The starting design was a nanobody that sat against a largely helical surface of its target, a DNA-directed DNA polymerase sequence (possibly a single domain) from an Actinomycetota bacterium. Every structure and binding effect described here was computed, not measured.

Target: MEDRFKSRRRRVLFDQFDRICLDLTGFYRDVLAVQVGSDAELINSELRPQIEKLAAIGTVTDTIGRIDAIKQARDQLYANVTPLLVFESLFVGLRDARLLVAG

Starting nanobody: QVQLVESGGGLVQAGGSLRLSCAASGYTLGNGFVGWFRQAPGKEREGVAAMMDDLGIILYADSVKGRFTISRDKGKNTVYLQMDSLKPEDTATYYCAAYVRGSSGRASLQWGQGTQVTVSS

This is the structural model for those sequences.
Amino acid sequence: MEDRFKSRRRRVLFDQFDRICLDLTGFYRDVLAVQVGSDAELINSELRPQIEKLAAIGTVTDTIGRIDAIKQARDQLYANVTPLLVFESLFVGLRDARLLVAG
Amino acid sequence: QVQLVESGGGLVQAGGSLRLSCAASGYTLGNGFVGWFRQAPGKEREGVAAMMDDLGIILYADSVKGRFTISRDKGKNTVYLQMDSLKPEDTATYYCAAYVRGSSGRASLQWGQGTQVTVSS
């Protein structure tokens, strides 16, 4: 009984976090698309003002770093790392993407 | 040490084709970010094409869409840019870029030296 409840809760957290990663990937893919000059068809077209603002403020390197952090988070999730730990690591990675790029 | 070496540039008539290659050494490109950028005299460097295989991301600048194709050969650790239906406005120095993560966890965008593409009318 308790093991089934814990397994179901972990599955729900896995699904929620995986969806967040997919949405974030789509968002930063759109930012990269603007930075590359490939913005005719954005996934999140209703967010174009926010996407264009972030694309102008950041660099291509910043955007790639954030996409890479999301990919690493998804890899960890599929390797059965606890979803909360994956989320915490991703948040740090997204915040620190610029700090990982040496001058 | 990581090196990216572009080749395949040259002089070509409008309507012609070229295939650029970017060979990586000192690092295995794998499925990570690779891209092509270009800079014409007097202009800012601009994106041309980019891909991240792990995420199914393939991007082309609107000005080259349908004419250029980015690809990679993981066995040769090489990135390609097939450029068809070339126009004089494609004249530029073309740079290969790859996102490289070192053993320390530090990451940076590594650039090649560039290869010249000149398209005459």

With each chain numbered sequentially, the nanobody's F33 and F37 rested on target I64 and V60, respectively. In CDR2, M52, L55, I57 and L59 covered a patch including target T25, R29, L32 and I67, while D54 formed a salt bridge with target K71. CDR3 reached target D68 through Y99 and R101, and framework residues Y60 and D62 hydrogen-bonded to the target loop at G37 and S38.

The first design combined F33E and Y99R. Both original rings lay on target I64, and the tyrosine also met target G65 and D68. The edits were predicted to impair binding severely. No reliable pose emerged, perhaps because charged side chains made a poor cover for isoleucine.

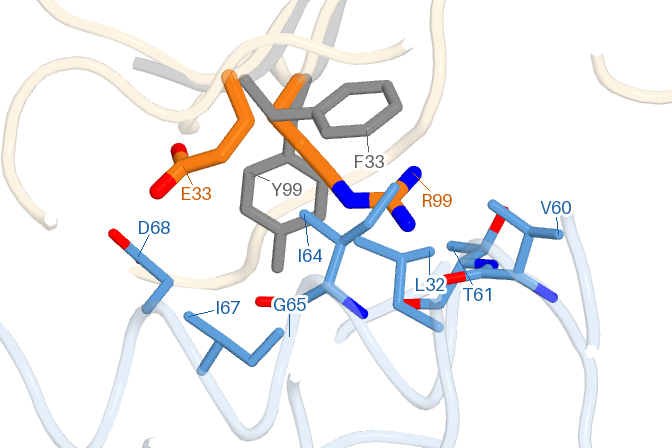
F33E and Y99R are overlaid on the earlier pose near target I64 and D68, with old side chains gray, new ones orange and target residues blue. In every panel, a dashed line is a polar contact in that particular model; the text goes by what most predictions agree on, which may be fewer bonds.

Again from the start, I57V shortened a side chain resting on target R29, and A107I enlarged one that grazed target V101. This design was far less likely to bind, by the model, and could not be placed with confidence. Lost packing or crowding could have been responsible.

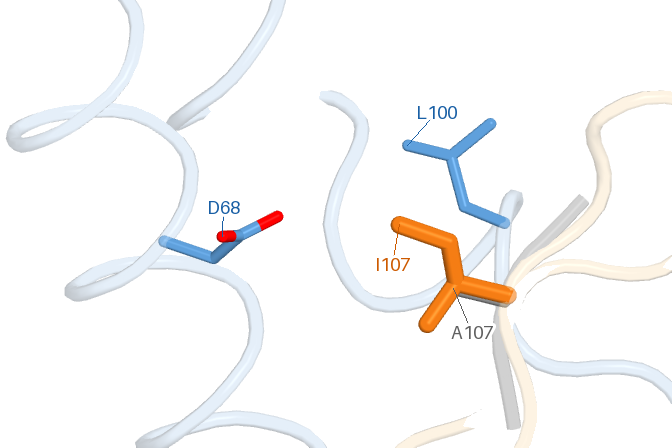
A107I is overlaid on the earlier pose beside target D68 and L100.

M52Q and A107S introduced polar groups where methionine had leaned on target I67 and alanine had brushed target V101. The pair was predicted to improve binding and was carried forward. The new glutamine only skimmed target K71, and the serine target L100, but binder L109 gained contact with target I64, and binder R101 reached target Q72, albeit near the like-charged target K71. The benefit may have come from this wider adjustment, with neither edit separately credited.

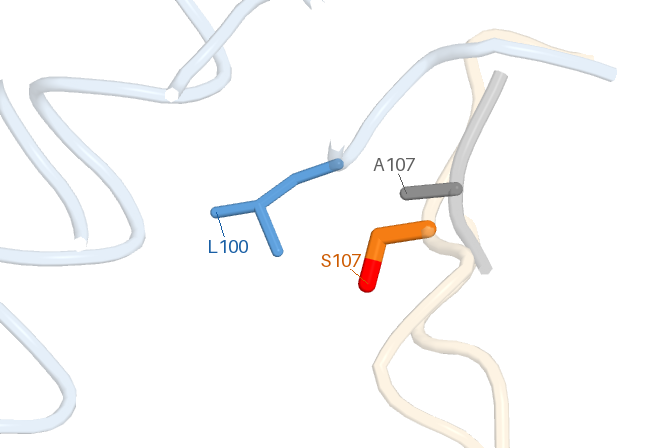
A107S is shown beside target L100.

R101P and L109S then altered CDR3, where the arginine paired with target D68 and touched Q72, and the leucine covered target I64. The prediction was strongly deleterious, with no dependable pose. A salt bridge and a nonpolar contact were probably lost together, and proline may have distorted the loop.

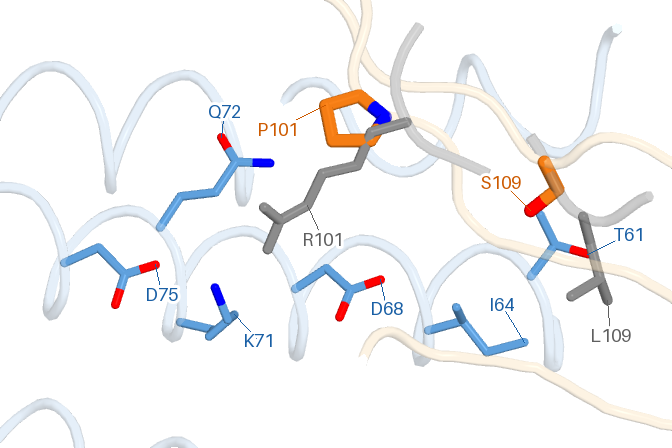
R101P and L109S appear with target I64, D68 and Q72.

The next design made two tryptophan edits, L59W and S107W. The leucine had nestled against target L32 and A33, while the serine had just reached target L100. Predicted binding weakened sharply. The model found no convincing arrangement, suggesting that at least one site lacked room for so large a ring.

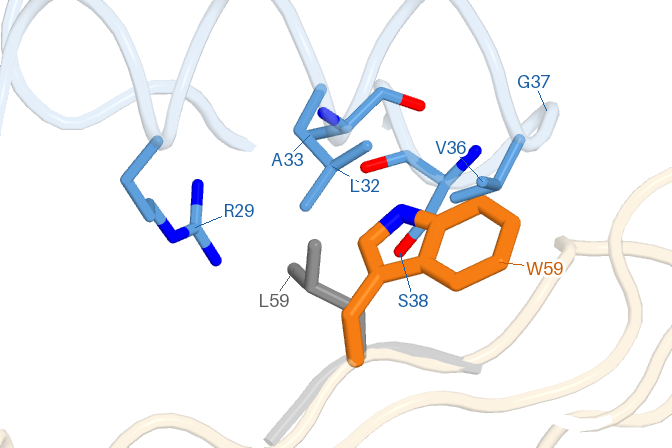
L59W is overlaid on the earlier pose near target L32, A33 and V36.

R101S replaced the arginine contacting target D68 and Q72, while S108G changed a residue with no lasting target contact. Together they were predicted to impair binding. Binder S101 hydrogen-bonded to target D68, G108 found no steady partner, and binder D62 shifted its packing from target S38 to D39. A neutral hydrogen bond may have been a poor substitute for arginine's charge and reach, or glycine may have loosened the loop.

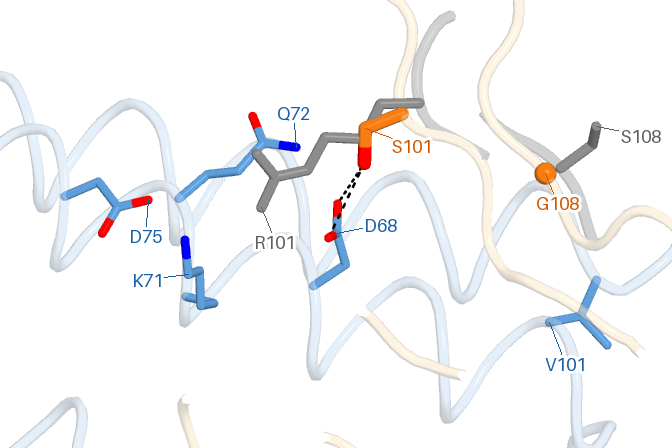
R101S and S108G are shown with target D68, Q72 and V101.

F33V and Y99M exchanged two rings for nonaromatic, nonpolar side chains. In the best design so far, the phenylalanine touched target L32 and I64, and the tyrosine target I64, G65 and D68. By the model, binding became much less likely. No trustworthy pose remained, so hydrophobic character alone was apparently insufficient at one or both positions.

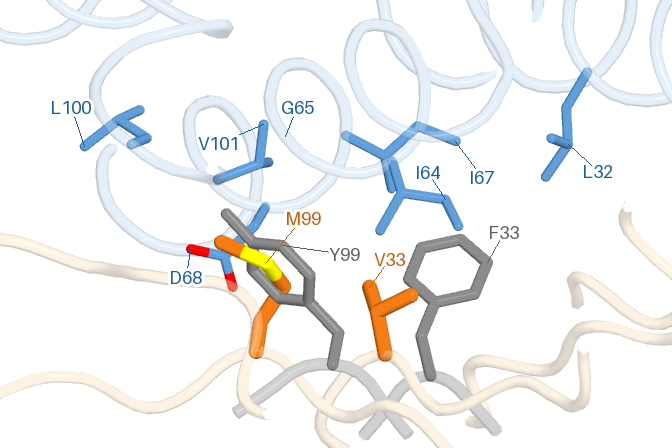
F33V and Y99M appear near target L32, I64 and D68.

F33S and R101N put smaller polar residues in place of the ring on target L32 and I64 and the arginine at target D68 and Q72. They were predicted to be highly deleterious. Binder S33 hydrogen-bonded to target D68, but N101 hardly reached target Q72, and binder Y99 and L109 both left target I64. The new hydrogen bonds seemingly could not repay the lost packing and salt bridge.

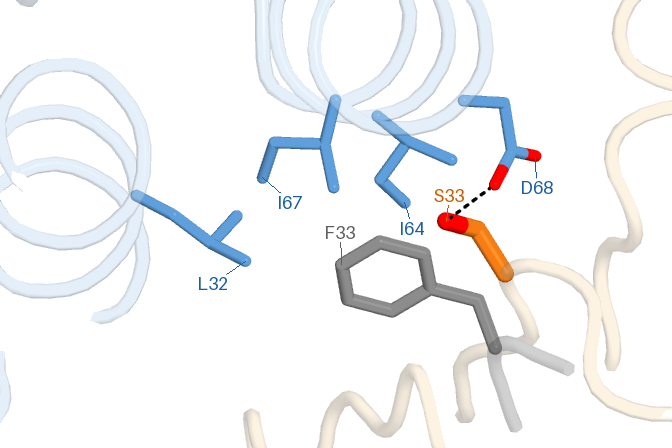
F33S is shown with target L32, I64 and D68.

L55V and L59V shortened two CDR2 leucines, the first lying on target T25 and K71, the second on target L32 and A33. This was predicted to weaken binding. Yet the valines kept those partners, and the binder added contacts with target V36 and D39, so the contacts did not explain the loss.

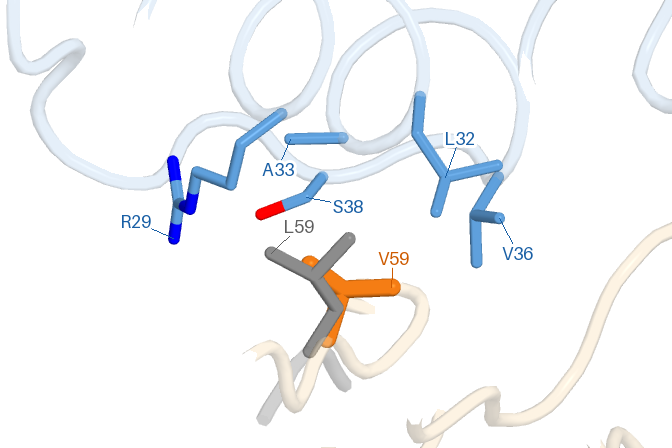
L59V appears beside target L32, A33 and V36.

I57E, made alone, replaced an isoleucine lying against target R29 and I67. The edit was predicted to impair binding greatly. The nanobody adopted a different pose, with the glutamate contacting target R9 and L13 and forming a salt bridge with target R10. Despite its nearby arginine, the original site probably needed a nonpolar side chain.

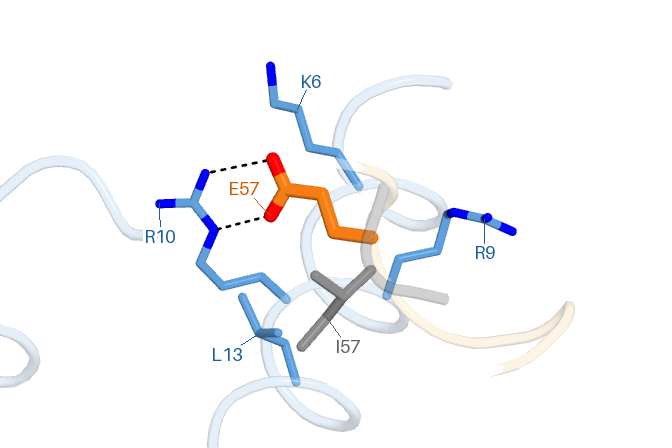
I57E is shown near target R9, R10 and L13, with the old binder overlaid on the new pose.

R106N and L109I changed an arginine that skimmed target L100 and a leucine seated on target I64. The resulting design was less likely to bind, by the model. The asparagine had no steady contact, while the isoleucine touched target T61 as well as I64. These small differences offered no clear explanation.

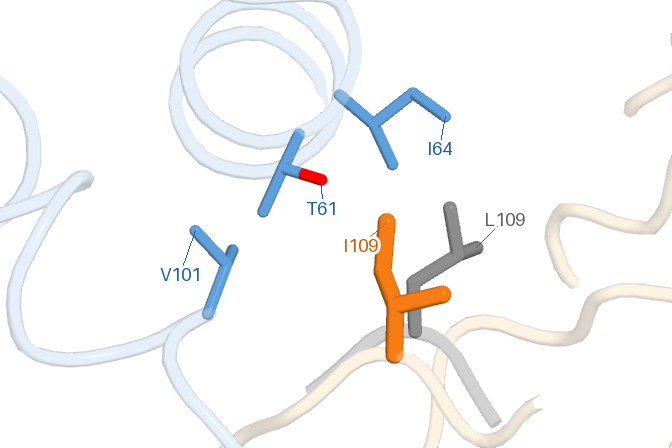
L109I appears with target T61 and I64.

Y99V removed the ring spanning target I64, G65 and D68. This single edit was predicted to strengthen binding, and it joined M52Q and A107S in the best design so far. The valine still touched target D68, which now also hydrogen-bonded to binder S107. Binder R101 moved away from target K71 and paired with target D75, and binder I57 gained target T25. The smaller residue likely let its neighbors settle more favorably.

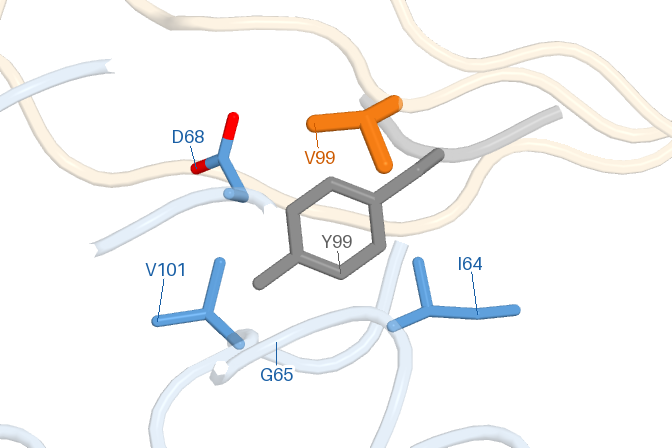
Y99V is shown near target I64, G65 and D68.

G32N in CDR1 and D53E in CDR2 altered residues that had no consistent contact with the target. They were predicted to be beneficial, and both were kept. The asparagine only brushed target K71, and the glutamate had no steady partner. Binder Q52 now leaned on target K71 and binder L55 on target I67, although target D75 lost its salt bridge and lay near the like-charged binder D54. An indirect improvement in CDR2 packing was plausible, but could not be assigned to either edit.

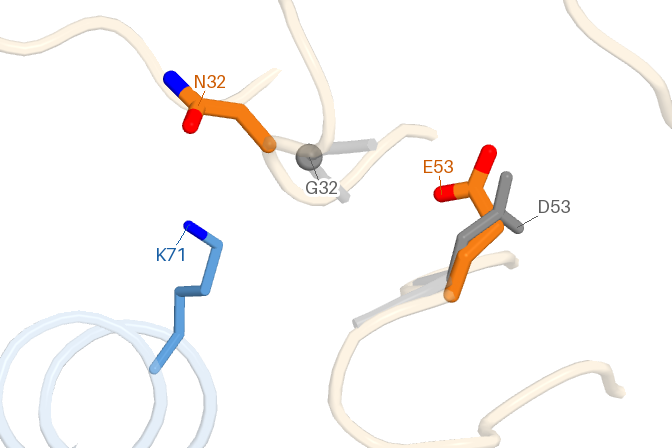
G32N and D53E appear with target K71.

L55E and G105T followed. The leucine had fitted among target T25, I67, I70 and K71, and the glycine had grazed target Q72. The edits were predicted to weaken binding. The glutamate hydrogen-bonded to target T25 and paired with target R74 but left both isoleucines, while the threonine made no lasting contact. Binder R101 regained target D75, but S107 lost its bond to target D68. The polar gains probably did not offset the lost nonpolar packing.

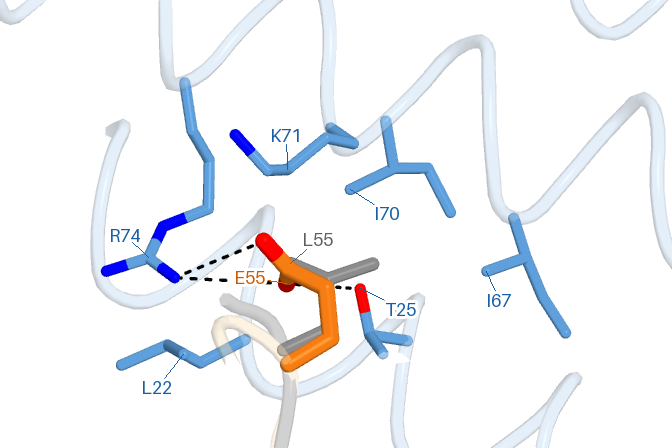
L55E is shown among target T25, I67, I70 and R74.

L55F and I57R enlarged that same leucine and the neighboring isoleucine, which shared target T25 and I67, with the isoleucine also touching target R29. By the model, this design was far less likely to bind. It had no credible pose, possibly because the ring crowded the patch or the new arginine repelled target R29.

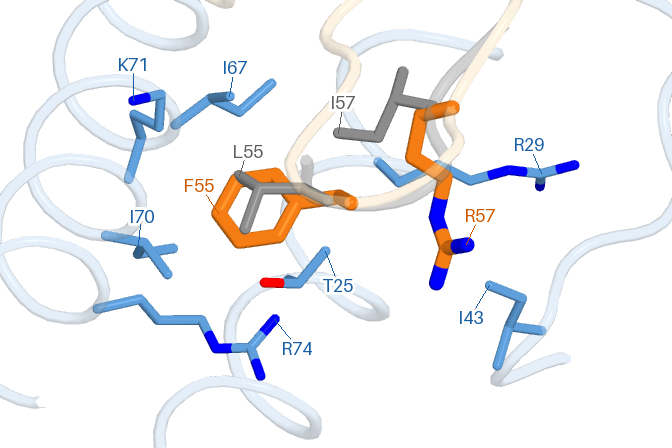
L55F and I57R are overlaid on the earlier pose near target T25, R29 and I67.

S107Y replaced a serine that by now hydrogen-bonded to target D68 and Q72 and, backbone to backbone, to target V101. The edit was predicted to be severely deleterious, and the nanobody's placement became uncertain. Tyrosine retained a hydroxyl but was probably too bulky, consistent with the earlier designs carrying isoleucine or tryptophan here.

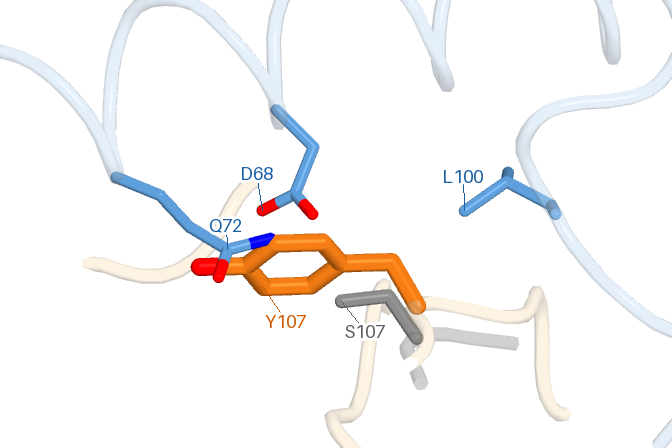
S107Y is overlaid on the earlier pose beside target D68, Q72 and L100.

R106S and S108A lay near the target's C-terminal tail, where the arginine lightly touched target R98, L99 and V101 and the serine rested on target V101. The pair was predicted to be roughly neutral and was not kept. Binder S106 had no steady contact and A108 only skimmed target L100 and V101, suggesting that the original side chains contributed little.

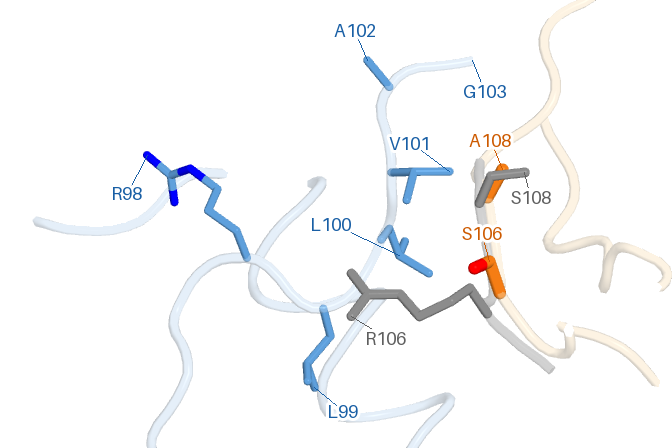
R106S and S108A appear beside the target segment from R98 to G103.

The best design overall carried G32N, M52Q, D53E, Y99V and A107S. It had a confidently modelled interface and was far more likely to bind than the start, by the model.

Final nanobody: QVQLVESGGGLVQAGGSLRLSCAASGYTLGNNFVGWFRQAPGKEREGVAAMQEDLGIILYADSVKGRFTISRDKGKNTVYLQMDSLKPEDTATYYCAAVVRGSSGRSSLQWGQGTQVTVSS

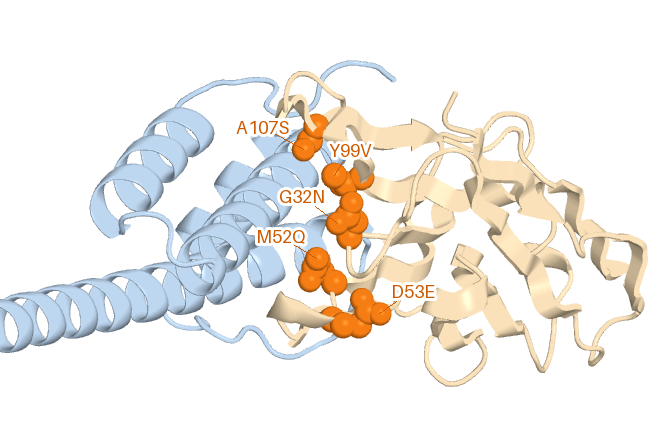
The whole final complex is shown with the target pale blue, the binder pale orange and side chains that differ from the start as orange spheres.

For this target, the predictions favored a closely fitted nonpolar center: the binder's aromatic F33 and aliphatic L109 on target I64, and its L55, I57 and L59 across target T25, R29, L32, A33, I67 and I70. Designs that shortened these side chains, enlarged them or made them polar all fared worse, although only I57E was tested alone. Binder F37 on target V60, binder D54 paired with target K71, and the framework hydrogen bonds to target G37 and S38 persisted without being tested.

Around that center, the predictions favored a compact valine at binder position 99, a small hydrogen-bonding serine at 107 facing target D68 and Q72, and a long arginine at 101 reaching target Q72. Binder N32, Q52 and E53 were supported only as members of paired edits. The changes to avoid were bulk at binder position 107 and any trade of central nonpolar packing for a hydrogen bond or salt bridge, even with a suitable partner close by.